Designing a minibinder against rubrerythrin

Target, a bacterial rubrerythrin: MNVFDLAMEMEKNGEKYYRQLAEKTTNSGMKNILGMLAEDEVKHFQILQKLKDSSQVELLSTPILSGSKNVFQQLYDNKNWDDIPVNQVDLYKKAREIETNSFNFYMEKARAHTDPATQKMFFLIAEEEKRHEFLLDHIIQFVSRPQTWLENAEFNHLDQY

Starting binder, 63 residues: MLTTEDLIDNAEFLEEQIRFLERLLAKARAEGAEQDIIEYLENQIALHRRQLRETREKIEAQQ

Computed backbone of the complex, before any changes:
Amino acid sequence: MNVFDLAMEMEKNGEKYYRQLAEKTTNSGMKNILGMLAEDEVKHFQILQKLKDSSQVELLSTPILSGSKNVFQQLYDNKNWDDIPVNQVDLYKKAREIETNSFNFYMEKARAHTDPATQKMFFLIAEEEKRHEFLLDHIIQFVSRPQTWLENAEFNHLDQY
Amino acid sequence: MLTTEDLIDNAEFLEEQIRFLERLLAKARAEGAEQDIIEYLENQIALHRRQLRETREKIEAQQ
């Protein structure tokens, strides 16, 4: 098992966790945001597989913050917040912890790696994991007080990353 | 203010994560992985086991 194998397993586990969270919520907006997070983990897995195979690879940035903001705007416009279970806050805190650990892992391995293409890609993945962490921080606030958070348009804070 | 049901869900999550990490650690040892990979997995398992123990204590305190 090398660093690419470990990273690939971690990304697959992260995808699984986001899809399990999506199954635990009935709110279609939250399912959509969790699906976007899961698809970013799939993208990272595919990048790591190409790096392991010494293939050239480009990371196409995912506009996950603006996409999530649009979902929250729709929830506000449609007053669609009655099915947000505030009792799941700790599950989103665990997701944020996974993202923090992933960020630290990629930063550490990027600094230690000698191949410039791999090092650059690990930094780019770490930047995406940091955006996931930032998004989850706001999701945690939202699920703690869904109506107030939406009515105060706090989803606009996602523009300030 | 977590309910007993919330705490049980959290414990199940931690149990799944520990099983995943333990399978990876076993594979890493069998394949002769570098020591930094082994140590990373060991540290993650220890952290999750501590969190699981704390969660189980909260469940017992509510029952």

The site was mostly helical. It took in the target's N-terminal stretch, from M1 to K24, and a second stretch from N87 to K109, and the binder lay against it with two helices. All structures and binding effects described here were computed, and none was measured. Each design made one swap in the parent sequence, meaning the best binder up to that point.

F20K replaced a phenylalanine in the binder's first helix that rested against target E9 and N13. With this swap, predicted binding was reduced. The lysine formed a salt bridge with E9 but gave up N13, suggesting that an ion pair did not make up for the ring's broad surface.

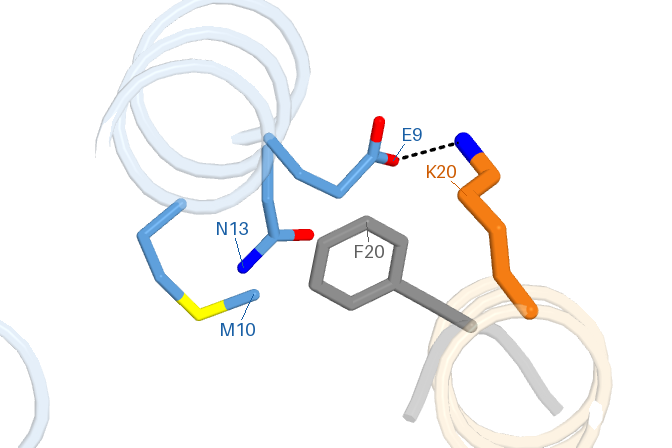
F20K beside target E9, M10 and N13, with the old side chain in gray, the new one in orange and target residues in blue. Only one of the repeated predictions is pictured each time, with dashes for its possible hydrogen bonds; the description keeps to bonds found in a majority of the models.

K27F changed a first-helix lysine that lay along target M1. Its computed effect on binding was strongly unfavorable. No reliable complex emerged, so any reason is tentative, but a rigid ring may have fitted poorly where a flexible chain had been.

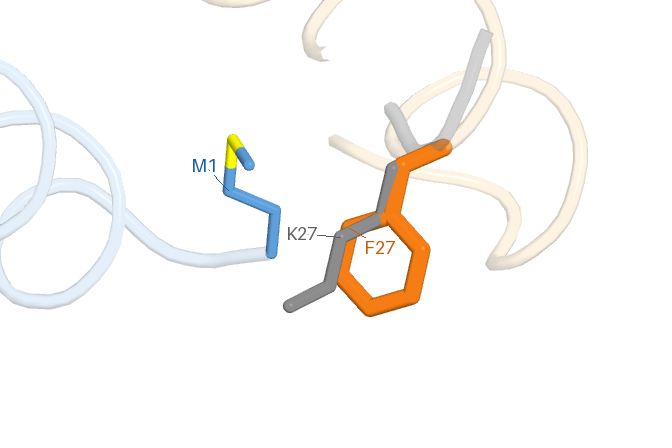
K27F with target M1.

Q44L replaced a second-helix glutamine that hydrogen-bonded to target N101. Carrying it, the modelled complex appeared about as stable as the parent's. The leucine met target M10, as did binder L21, so nonpolar contact probably offset the lost bond. The swap was not kept.

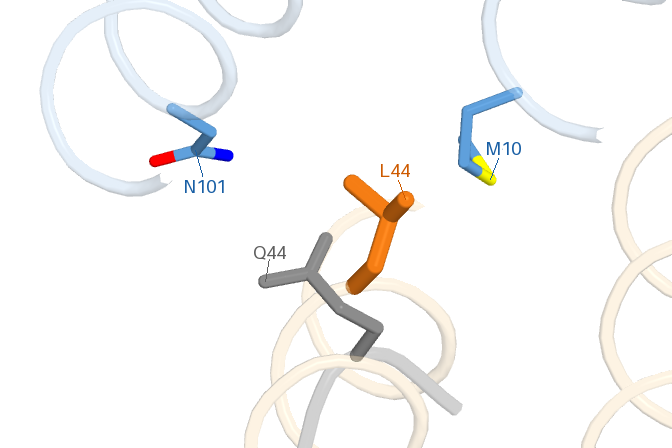
Q44L with target M10 and N101.

A33I altered an alanine in the loop between the binder's helices, which only grazed target M1. The prediction was that it weakened binding greatly. The isoleucine reached target L6, but binder I37, Y40 and Q51 lost their respective contacts with target N2, F105 and E97. The added bulk seemed to disturb the seating of the second helix.

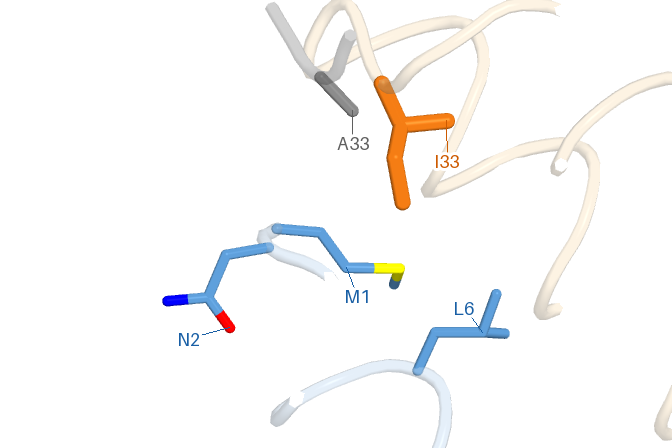
A33I with target M1, N2 and L6.

A33M put a flexible, unbranched chain at the same loop position by target M1. The predicted effect was very unfavorable for binding. The methionine touched target M1 and N2, while binder Q44 lost its hydrogen bond to target N101. Flexibility apparently did not compensate for size.

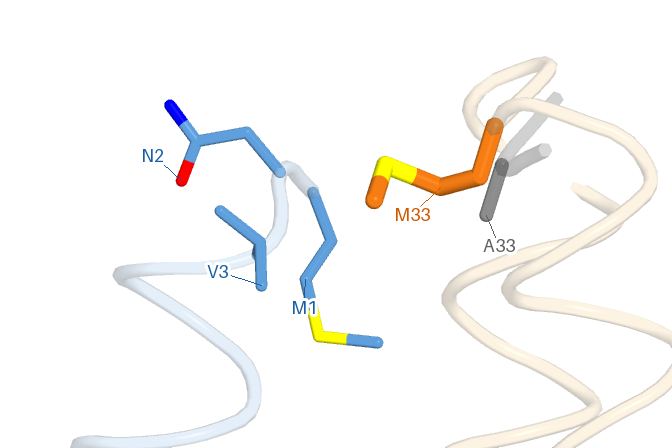
A33M with target M1, N2 and V3.

A33R gave that alanine's place near target M1 to a long, positive side chain. Relative to the parent sequence, this was expected to be a far poorer binder. It could not be placed on the target with confidence. All three larger residues had fared badly, suggesting that the loop needed a small one here.

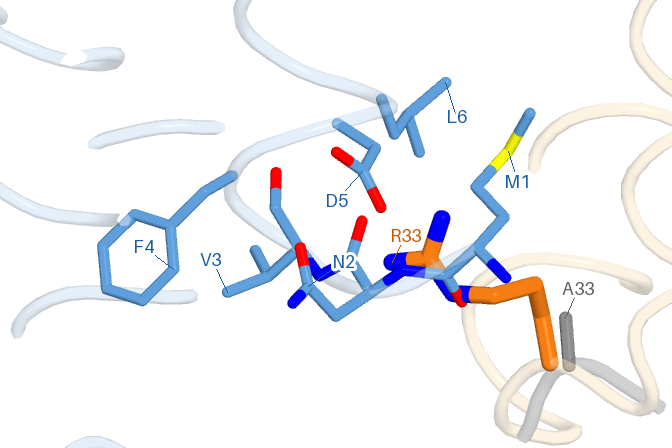
A33R laid onto the parent's pose, with target residues M1 through L6.

L41M changed a second-helix leucine that sat against target L6. With methionine there, modelled binding was reduced. The L6 contact remained, so the contacts did not explain the drop, though leucine's branched shape may have fitted better.

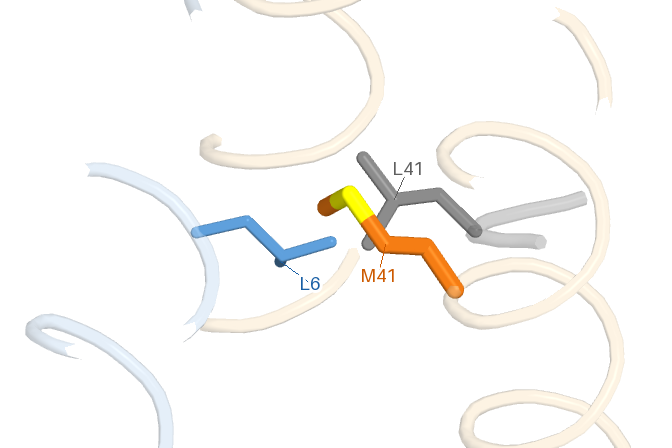
L41M with target L6.

Q17Y replaced a first-helix glutamine that hydrogen-bonded to target N13. Its computed effect on binding was roughly nil. The tyrosine only brushed N13, which suggested that the bond contributed little. Glutamine was retained.

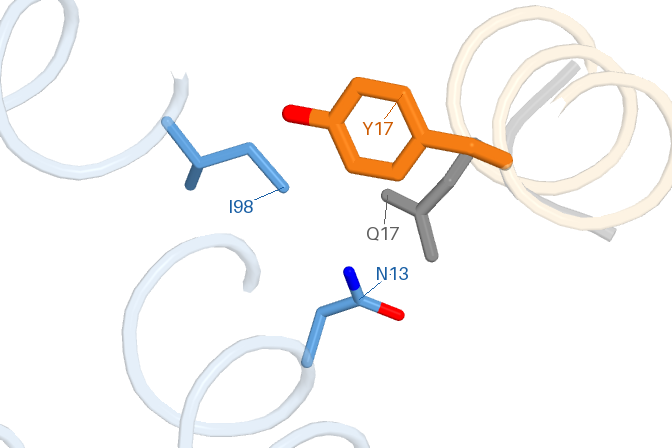
Q17Y with target N13 and I98.

L2E changed a leucine in the binder's N-terminal loop that leaned on target D90. Carrying it, the modelled complex appeared more stable than the parent's. The glutamate sat close to the similarly charged D90, which would ordinarily repel it, so the contacts did not account for the gain. This design became the parent sequence.

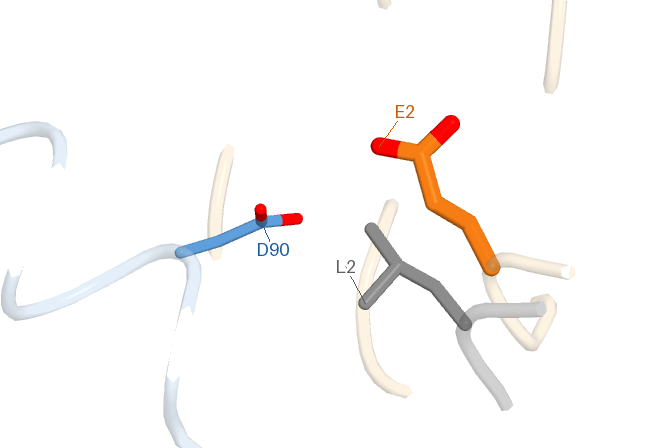
L2E with target D90.

L24F enlarged a first-helix leucine that lay against target E9. It was predicted to weaken binding severely. The modelling gave no dependable pose, perhaps because the ring was too bulky for the space.

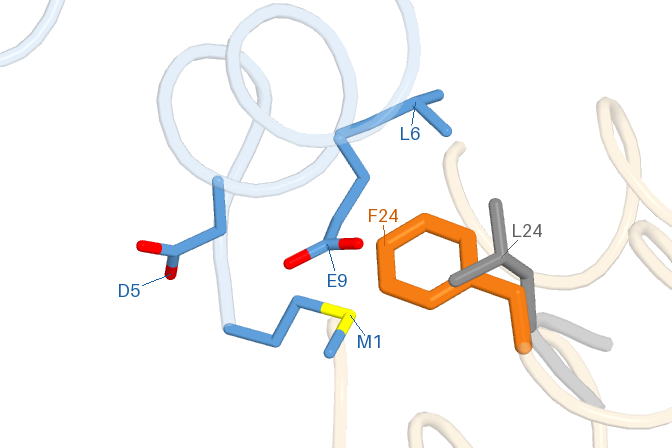
L24F with target M1, D5, L6 and E9.

F20G removed the binder side chain that covered target E9 and N13. The computed effect was highly unfavorable for binding. Glycine made no lasting contact, the binder shifted, and its F13 left target K94 and I98 for Q20. The ring had probably helped fix the binder's position, and glycine also tends to loosen a helix.

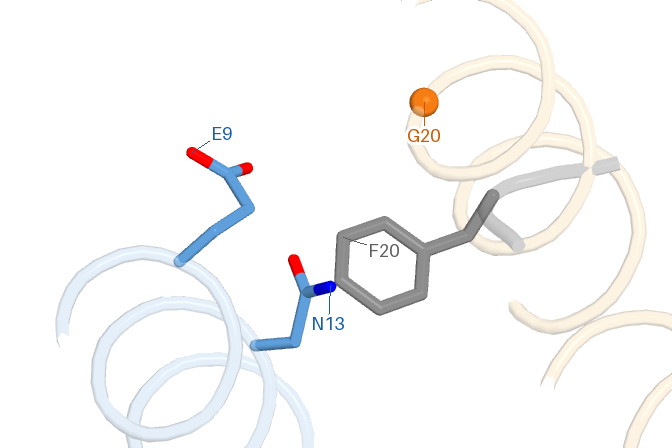
F20G with target E9 and N13.

A28I added bulk to a first-helix alanine in contact with target M1. Against the parent sequence, the result was predicted to be a much poorer binder. No convincing complex formed. There may have been little room beside M1, and isoleucine also favors a helix less than alanine does.

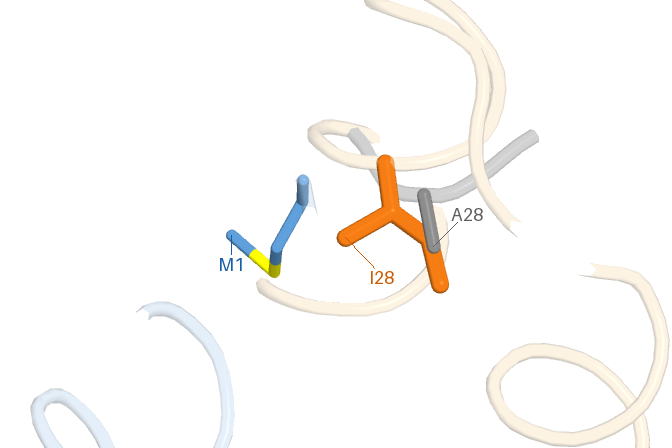
A28I with target M1.

F20L put a smaller nonpolar residue in place of the ring over target E9 and N13. With it, expected binding was reduced. Leucine kept only N13, and the salt bridge from binder E16 to target K16 disappeared. Together with the lysine and glycine results, this pointed to a need for a side chain broad enough to span both E9 and N13.

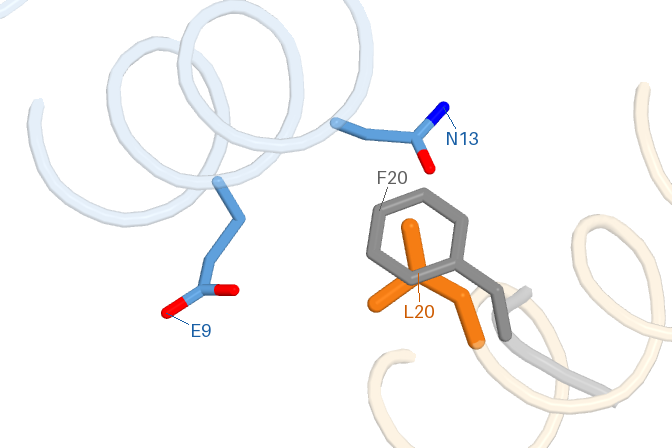
F20L with target E9 and N13.

L24H placed a polar ring where the binder's leucine met target E9. Its predicted effect on binding was strongly unfavorable. As with phenylalanine, the binder's placement was uncertain. Flat rings, whether polar or not, seemed ill suited to this spot.

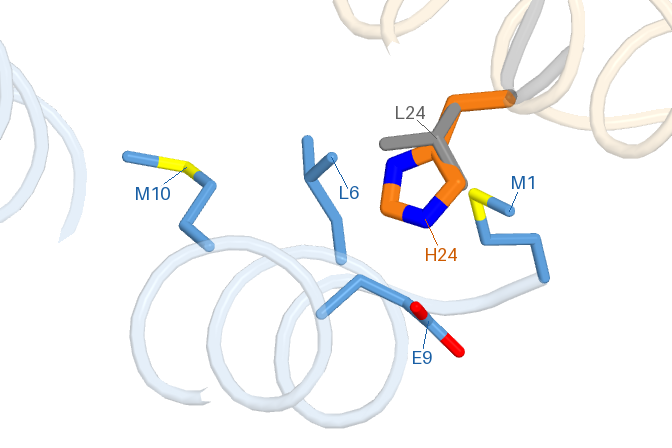
L24H laid onto the parent's pose, with target M1, L6, E9 and M10.

N10L replaced a first-helix asparagine that touched and hydrogen-bonded to target D90. Carrying it, the modelled complex appeared far more stable than the parent's. The leucine nestled against target D90, L91 and K94, while binder D6 gained contacts with target N87 and D90, including a hydrogen bond to the D90 backbone. L91 and the aliphatic stem of K94 probably offered a nonpolar patch that suited leucine better than an amide. The swap joined L2E in the parent sequence.

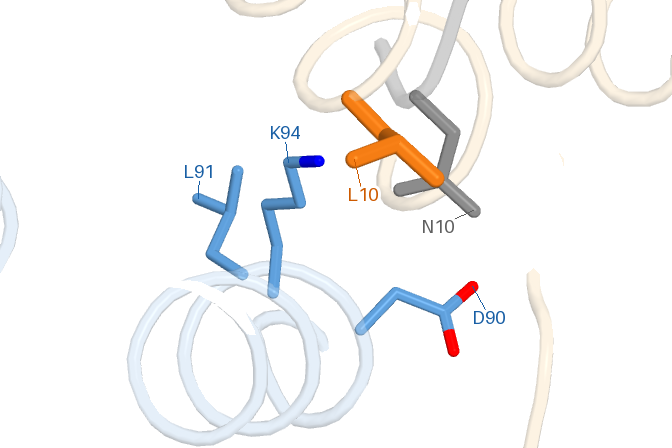
N10L with target D90, L91 and K94.

F13M changed a first-helix phenylalanine lying among target Y17, K94 and I98. The prediction left binding essentially unchanged. Methionine kept Y17 and traded the other two for target Q20 and L91, while binder D6 and D9 lost their respective contacts with target D90 and L91. This area seemed able to take a large nonpolar residue in more than one way. Phenylalanine stayed.

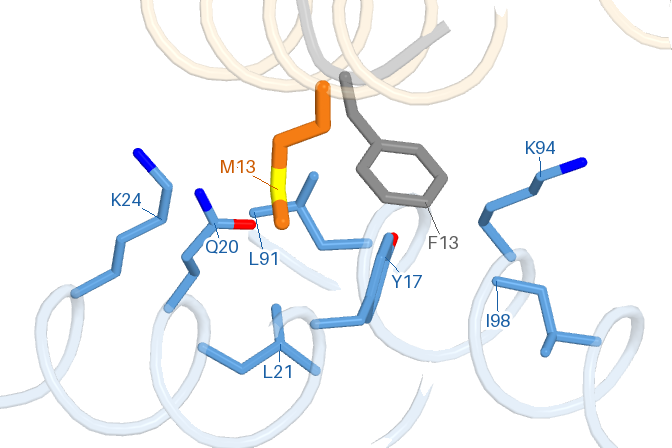
F13M with target residues including Y17, Q20, L91, K94 and I98.

Y40E replaced a second-helix tyrosine that covered target L6, M10 and F105. The modelled effect was very unfavorable for binding. Glutamate kept only F105 and came near the negative E108 of the target, and binder D6 and D9 again lost contacts with target D90 and L91. Uncovering a hydrophobic patch and bringing like charges together probably both hurt.

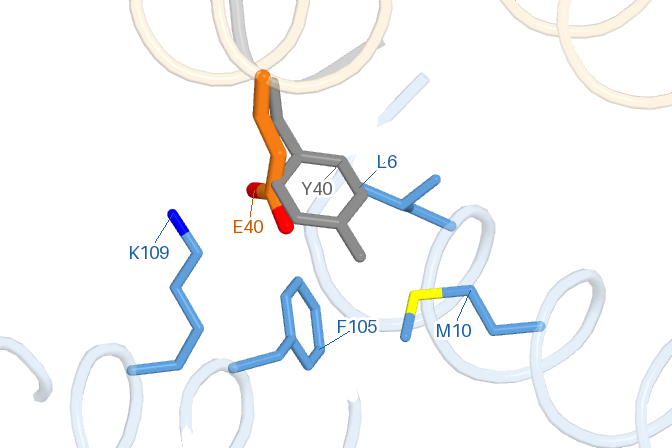
Y40E with target L6, M10, F105 and K109.

L41D put a short acid in place of the binder leucine against target L6. Relative to the parent sequence, it was computed to be a far poorer binder. The binder adopted a different pose, with the aspartate salt-bridged to target R145, outside the original site. Burying a charge against L6 was presumably too costly, whereas the nonpolar methionine had at least preserved that contact.

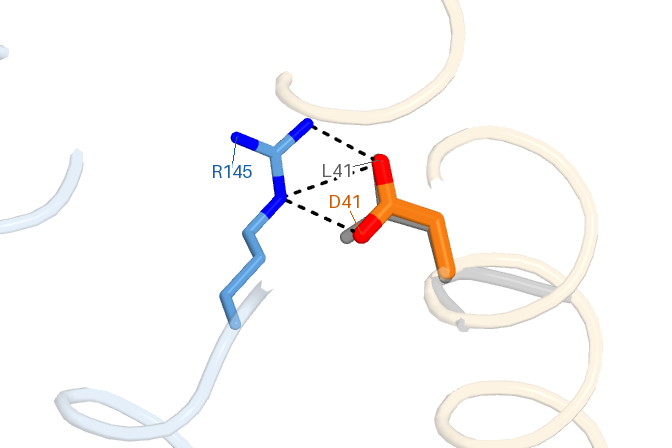
L41D with target R145, the parent binder laid onto the new pose.

The best design overall carried L2E+N10L. It was predicted to bind far better than the starting binder, with a confidently modelled interface.

Its sequence: METTEDLIDLAEFLEEQIRFLERLLAKARAEGAEQDIIEYLENQIALHRRQLRETREKIEAQQ

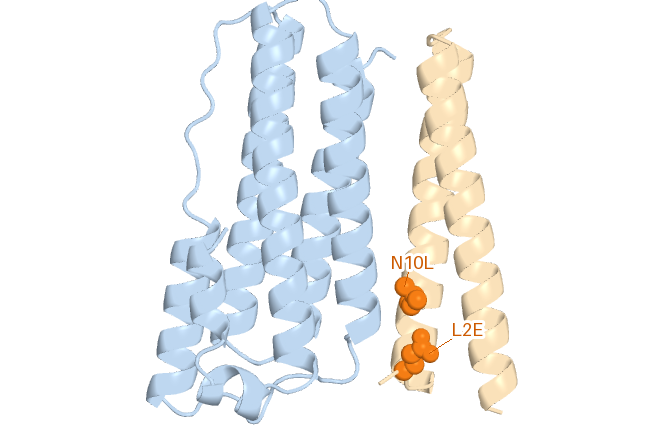
The whole final complex, with the target in pale blue, the binder in pale orange and the side chains that differ from the start as orange spheres.

For this target, the predictions favored nonpolar coverage in three areas. Leucine at binder position 10, against target D90, L91 and K94, gave the largest gain. Phenylalanine at binder position 20 and leucine at 24 were preferred over the face formed by target E9 and N13. Tyrosine at binder position 40 and leucine at 41 suited the hydrophobic patch of target L6, M10 and F105. Around target M1, the models favored alanine at binder positions 28 and 33, and lysine over phenylalanine at 27.

Other binder positions were more tolerant: 13 took phenylalanine or methionine, 17 glutamine or tyrosine, and 44 glutamine or leucine. Glutamate was favored over leucine at 2, for no evident reason. The predictions argued against extra bulk at binder positions 28 and 33, rings at 24, acids at 40 and 41, and giving up the ring at 20, even in exchange for a salt bridge.